Scientist: The target, a DUF2442 domain-containing protein, is: MAAPRLKITALRAAIPFKLSVSFSDGTHGVFNAAPMLAERGEGTEPLRDRGYFAKVELVNGRPIWPNYFDISPQWLQEEMERRGELERPKPPRRSLGSA

The starting nanobody, numbered sequentially along its chain, is: QVQLQESGGGSVQPGGSLTLSCAASGYTGFSYIMGWFRQAPGKENEGVAAIFLSDGSTTYADSVKGRFTISRDNAKDTVYLRMNSLKPEDTAIYYCASLRSGYGSRAYRRYWGQGTQVTVSS

Computed backbone of the complex, before any changes:
Amino acid sequence: MAAPRLKITALRAAIPFKLSVSFSDGTHGVFNAAPMLAERGEGTEPLRDRGYFAKVELVNGRPIWPNYFDISPQWLQEEMERRGELERPKPPRRSLGSA
Amino acid sequence: QVQLQESGGGSVQPGGSLTLSCAASGYTGFSYIMGWFRQAPGKENEGVAAIFLSDGSTTYADSVKGRFTISRDNAKDTVYLRMNSLKPEDTAIYYCASLRSGYGSRAYRRYWGQGTQVTVSS
């Protein structure tokens, strides 16, 4: 019974270059994309325009922009955790019979 | 390594149609998106259409929705862009692309064709 591949289940762009992200494992947070965009990697140039950045869509569990720049959900979650941008779901209450 | 060869470009009058082809060779089984980009003179490169190889889902730029259709023939490792109702603003060099993994993945890789010219003029 292998764990499912990590996917993004909810995604919203926020000003000025942030992504509100929820993952299939229940984690969530707000990713600050500005440092990634500053690295001038392949495909990032159009994303430095706020209007263009906001055109991100959630496709097949991944964020994707109109120029097909996309982000690995695994990398995104790891980077958000490293930066303190990731919030884990609250643990279940410790009581018998609770789910 | 992946090699991409575009074909099917040319000149048409407004309202005309063209179909572009992109033949892929090499290890395309590891690509997860194949698609088309275009660059008009003096403008930024923009995505036109893409198909996800895992489930066949497609995306389109708003400017081409309803006019362009991307499809693929898995048996031939070929992706097509059928372009109908062409407008002068569609004039550009069209590039095929094969995208392996997403940003941040160790296998992140983008492959580009050499481009094929599409000209729509009165």

What is the site like?

Colleague: It includes the target's helical residues M36, E39 and E42, strand residues E57, V59, R62 and I64, and a loop from P66 to S72. All structures and binding changes here are computed, not measured. The starting design, our first reference, has no reliable placement.

Scientist: What about L99->Q/S101->R/G104->P in the nanobody's CDR3, with no known contacts to lose?

Colleague: It is predicted to bind more tightly and becomes the reference. Q99 hydrogen-bonds to the target's Y68 backbone, P104 rests against W75, and R101 forms a salt bridge with D70, despite the like-charged R62 nearby. Any of these could help anchor the loop.

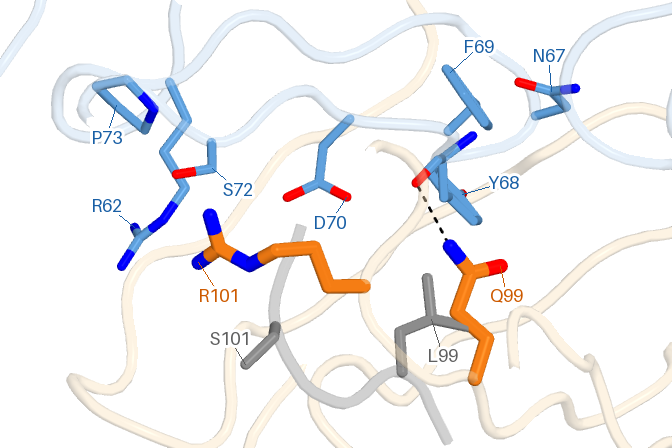
S101->R and L99->Q near the target's R62, Y68 and D70, with old side chains gray, new ones orange and target residues blue. These views use one predicted model apiece and draw its polar contacts as dashes; the text counts only contacts that most of the models share.

Scientist: In CDR2, F52 lies against the target's V59, R62 and I64, while S57 grazes V59 and N60. And F52->H/S57->N?

Colleague: That is expected to be a weaker binder, with no dependable pose. Polar histidine may suit this largely greasy patch less well, though N57 could also be responsible.

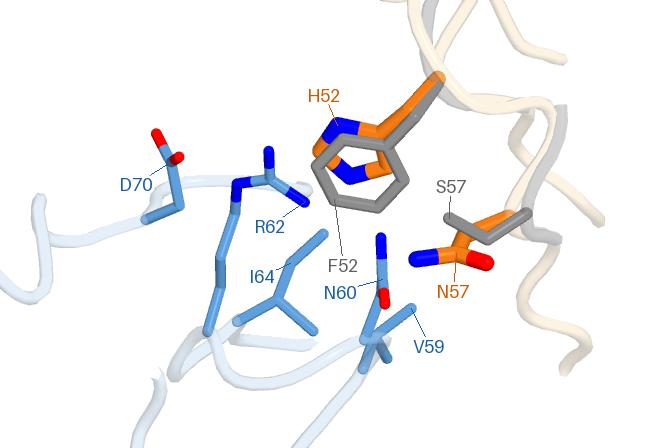
F52->H/S57->N overlaid on the reference pose, near the target's V59, N60, R62 and I64.

Scientist: Also in CDR2, A50 sits against the target's Y68, and S54 brushes R62. How does A50->T/S54->A fare?

Colleague: It is far less likely to bind, by the model, and cannot be placed reliably. Threonine may crowd Y68, but the substitutions aren't separated.

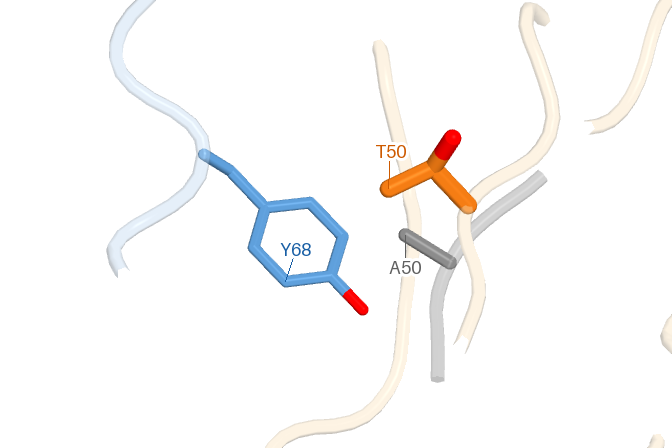
A50->T beside the target's Y68.

Scientist: A50->S/S57->R/R101->P changes residues touching the target's Y68, V59/N60 and D70/S72, respectively. What happens?

Colleague: It is computed to be strongly unfavorable, and the pose becomes uncertain. Position 50 may dislike a hydroxyl, arginine may be repelled by the target's R62, or proline may distort CDR3.

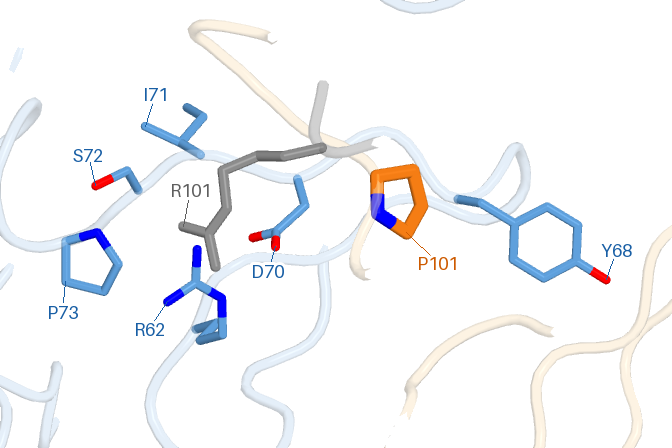
R101->P near the target's R62, D70 and S72.

Scientist: CDR3's Y103 contacts the target's M36, F69 and W75, hydrogen-bonds to E39, and pairs backbones with D70 and S72. What does Y103->I do?

Colleague: Predicted binding is about the same, so the reference stays. Isoleucine keeps the backbone pairing and hydrophobic contacts, adding I71. The bond to E39 appears dispensable.

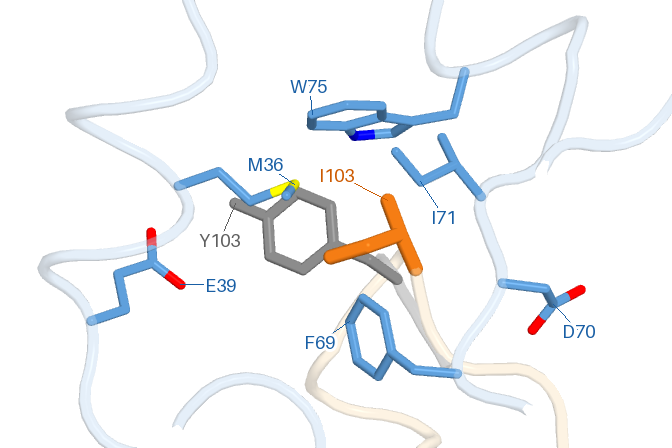
Y103->I among the target's M36, E39, F69 and W75.

Scientist: CDR2's D55 bonds to the target's N60 and R62, T59 touches Y68, and S54 skims R62. What about S54->T/D55->M/T59->K?

Colleague: The variant is predicted to bind much more weakly, without a settled pose. Methionine cannot replace aspartate's salt bridge, and lysine may fit poorly beside Y68.

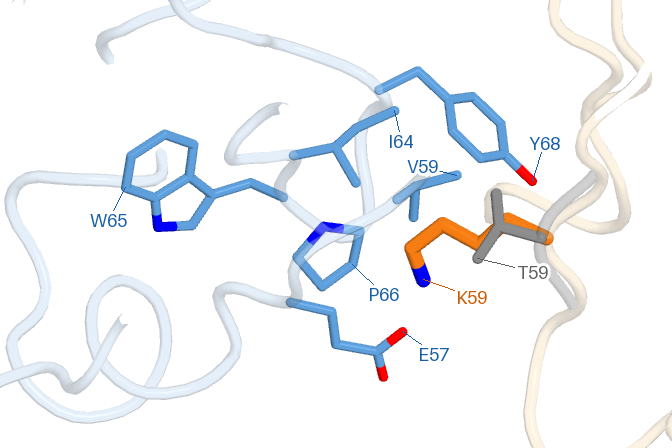
T59->K near the target's E57, V59 and Y68.

Scientist: Y32->V/S54->D alters a CDR1 tyrosine that hydrogen-bonds to the target's R62, and the serine brushing that arginine. The result?

Colleague: It is computed to be favorable and becomes the reference. V32 makes no lasting contact, but D54 forms salt bridges with the target's R5 and R62, plausibly the main benefit. Nanobody I33 also meets D70, S57 bonds to N60, and nanobody D62 no longer approaches the like-charged E57, although Q99 loses some contact with Y68.

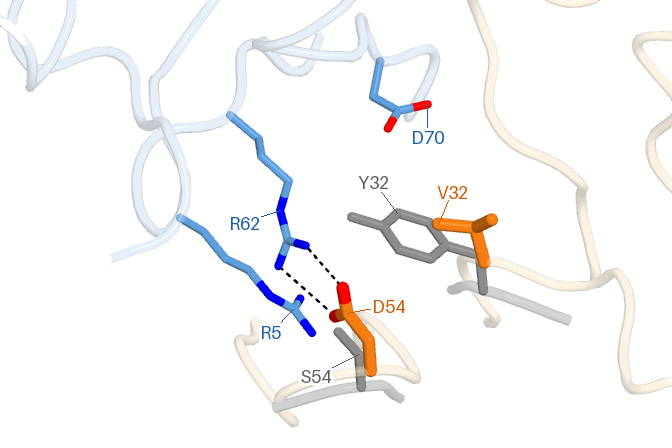
Y32->V/S54->D with the target's R5, R62 and D70.

Scientist: CDR1's F30 has no consistent target contact, and R101 now only grazes D70. How about F30->N/R101->S?

Colleague: This is expected to be a stronger binder, and both substitutions carry forward. N30 stays clear and S101 still grazes D70, while F52 gains contact with D70 and S57 loses its bond to N60. Removing positive charge near the target's R62 may help, but the contacts don't settle it.

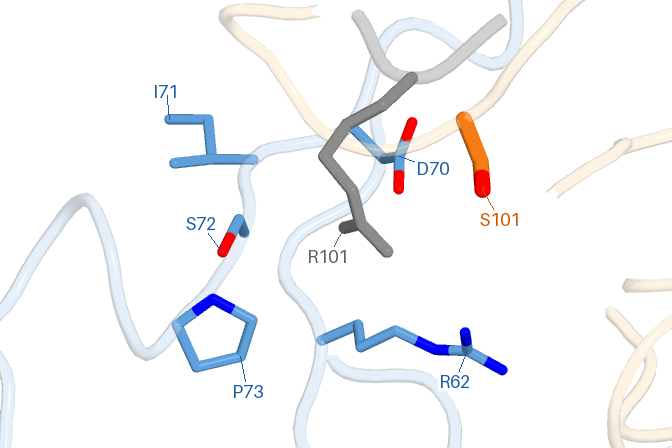
R101->S near the target's R62, D70 and S72.

Scientist: CDR1's I33 lightly touches the target's I64, Y68 and D70, and CDR3's G102 makes a backbone hydrogen bond to D70. And I33->Y/G102->A?

Colleague: By the model, binding is much less likely, with no trustworthy placement. Tyrosine may be too bulky, or the loop may need glycine's flexibility.

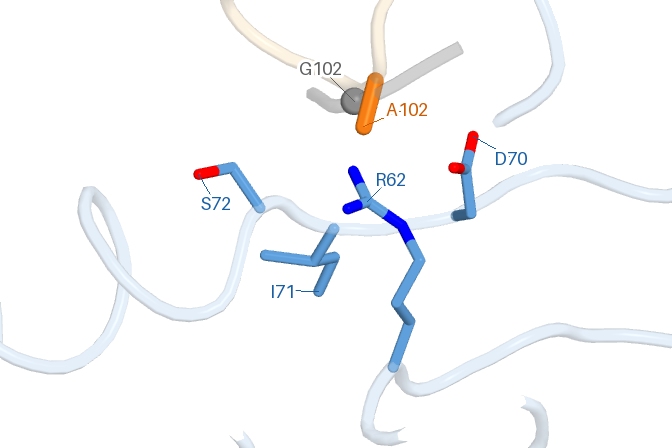
G102->A beside the target's D70, I71 and S72.

Scientist: D55 still bonds to the target's N60 and R62, while T59 now hydrogen-bonds to E57 and contacts V59 and Y68. What comes of D55->T/T59->G?

Colleague: A much weaker binder is expected, its pose unresolved. Threonine lacks the charge and glycine has no side chain, so either loss could unseat CDR2.

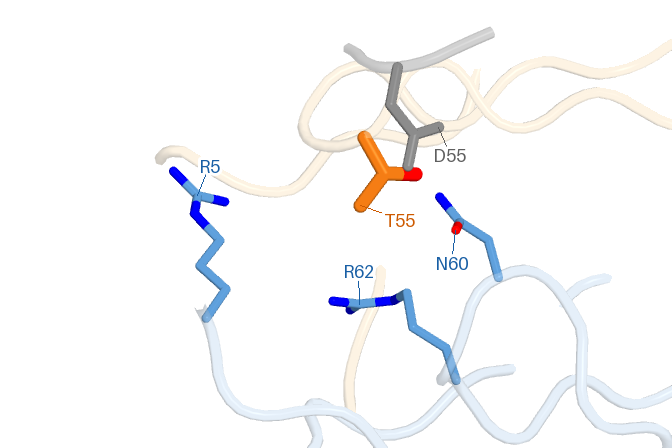
D55->T near the target's R5, N60 and R62.

Scientist: Y103 retains its target contacts, now including I71. What about Y103->T?

Colleague: The change is computed to be roughly neutral and isn't kept. T103 has no persistent contact and F52 leaves D70, but S101 hydrogen-bonds to D70 and P104 meets F69. Neighboring residues seem to compensate.

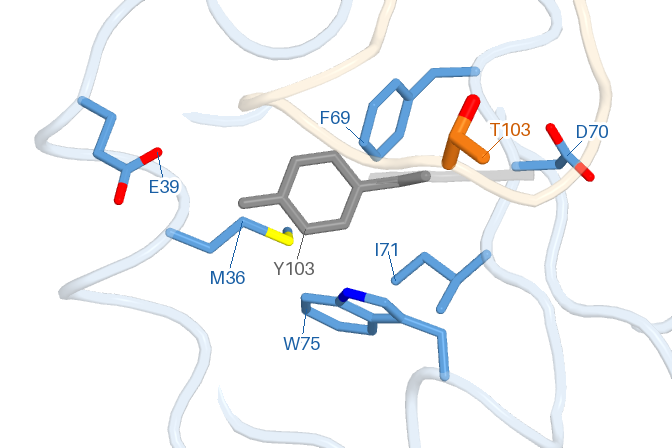
Y103->T near the target's M36, F69 and W75.

Scientist: And M34->V, at a CDR1 residue without regular target contact?

Colleague: It is predicted to bind more tightly, giving a new reference. Valine makes no regular contact either, so the interface doesn't explain this. It might support the loops from within.

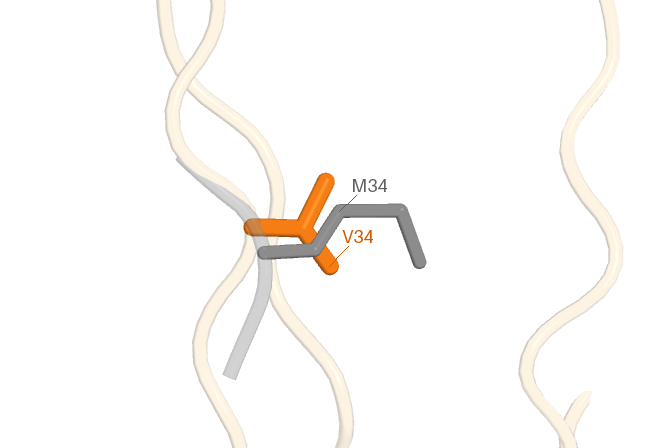
M34->V, with no target residue close enough to draw.

Scientist: In CDR3, G102 bonds to the target's D70 and Y108 leans on G43. What does G102->R/Y108->S do?

Colleague: It is computed to be unfavorable. R102 pairs backbones with S72 instead, and S108 loses contact. Nanobody W112 reaches E42, but T59 loses its bond to E57. A shifted loop or the missing ring could be the cost.

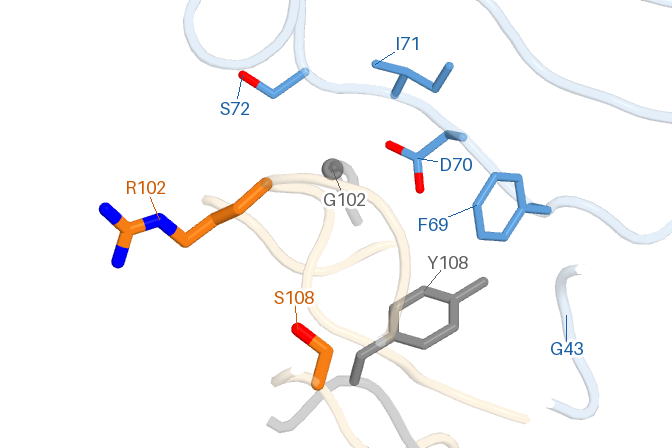
G102->R/Y108->S near the target's G43, D70 and S72.

Scientist: Y103->S/Y108->F replaces the tyrosine against the target's M36, F69 and W75, and the one on G43. How does it fare?

Colleague: The model makes it more likely to bind, and it becomes the reference. S103 only brushes F69 and D70, and P104 leaves W75. However, F108 spreads across E42, G43 and F69, while S105 hydrogen-bonds to E39 and touches F69. Together, the substitutions may let CDR3 settle against the helical edge.

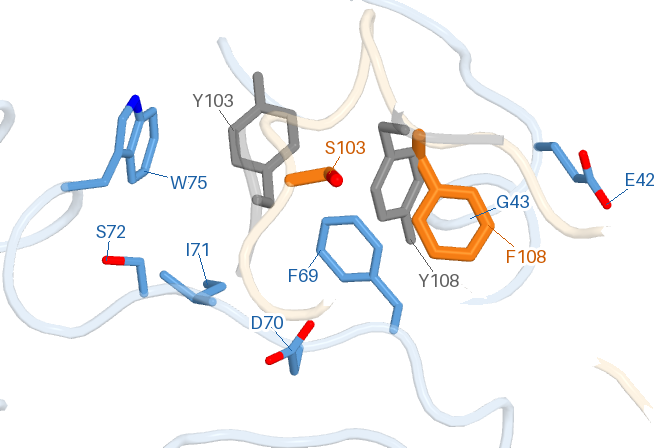
Y103->S/Y108->F near the target's E42, G43, F69 and W75.

Scientist: F108 has those contacts, T59 touches the target's E57, V59 and Y68, and S101 skims D70. What about T59->E/S101->K/F108->Q?

Colleague: It is predicted to bind far more weakly and has no convincing pose. Glutamate may repel E57, lysine returns positive charge near R62, and glutamine removes the ring. Their shares are unknown.

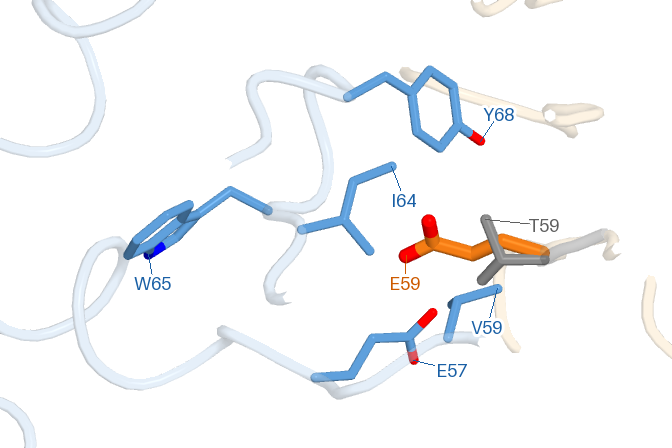
T59->E overlaid on the reference pose, near the target's E57, V59 and Y68.

Scientist: V32 makes no lasting target contact. What does restoring tyrosine with V32->Y do?

Colleague: Expected binding is essentially unchanged, so valine stays. Tyrosine doesn't regain its bond to the target's R62, which suggests D54 drove the earlier gain.

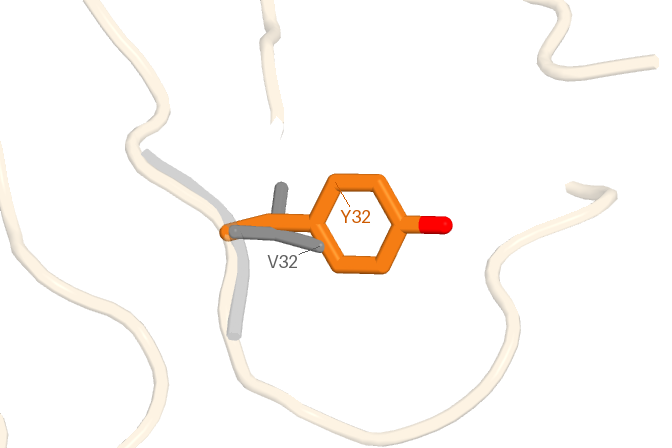
V32->Y, with no target residue near enough to show.

Scientist: Which design is best overall?

Colleague: The reference established by Y103->S/Y108->F, which has a confidently modelled interface and is predicted to bind far more tightly than the start: QVQLQESGGGSVQPGGSLTLSCAASGYTGNSVIVGWFRQAPGKENEGVAAIFLDDGSTTYADSVKGRFTISRDNAKDTVYLRMNSLKPEDTAIYYCASQRSGSPSRAFRRYWGQGTQVTVSS

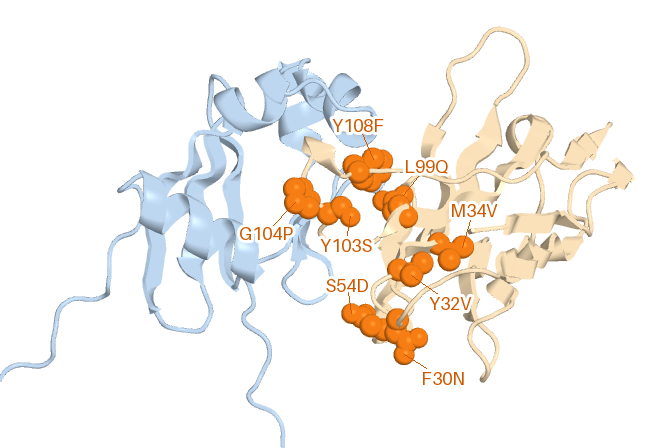
The final complex, with the target pale blue, the nanobody pale orange and side chains differing from the start as orange spheres.

Scientist: What does this target want from a binder?

Colleague: The predictions favor acidic residues at nanobody positions 54 and 55 facing the target's R62, a hydrophobic ring at 52 over V59 and I64, and threonine at 59 bonding to E57. The target's Y68 is met by small A50, framework F37, and hydrogen bonds to its backbone from V48, A49 and Q99. I33 and G102 meet D70, and R110 bonds to the N67 backbone. At the helical edge, the model favors a small hydrogen-bonding residue at 105 for E39 and phenylalanine at 108 against E42, G43 and F69.

Positions 32 and 103 are tolerant, while valine at 34 helps in the model without touching the target. The predictions argue against removing the charge at 55 or the rings at 52 and 108, enlarging 33, 50 or 102, and putting charge at 59, although all those warnings come from combined substitutions.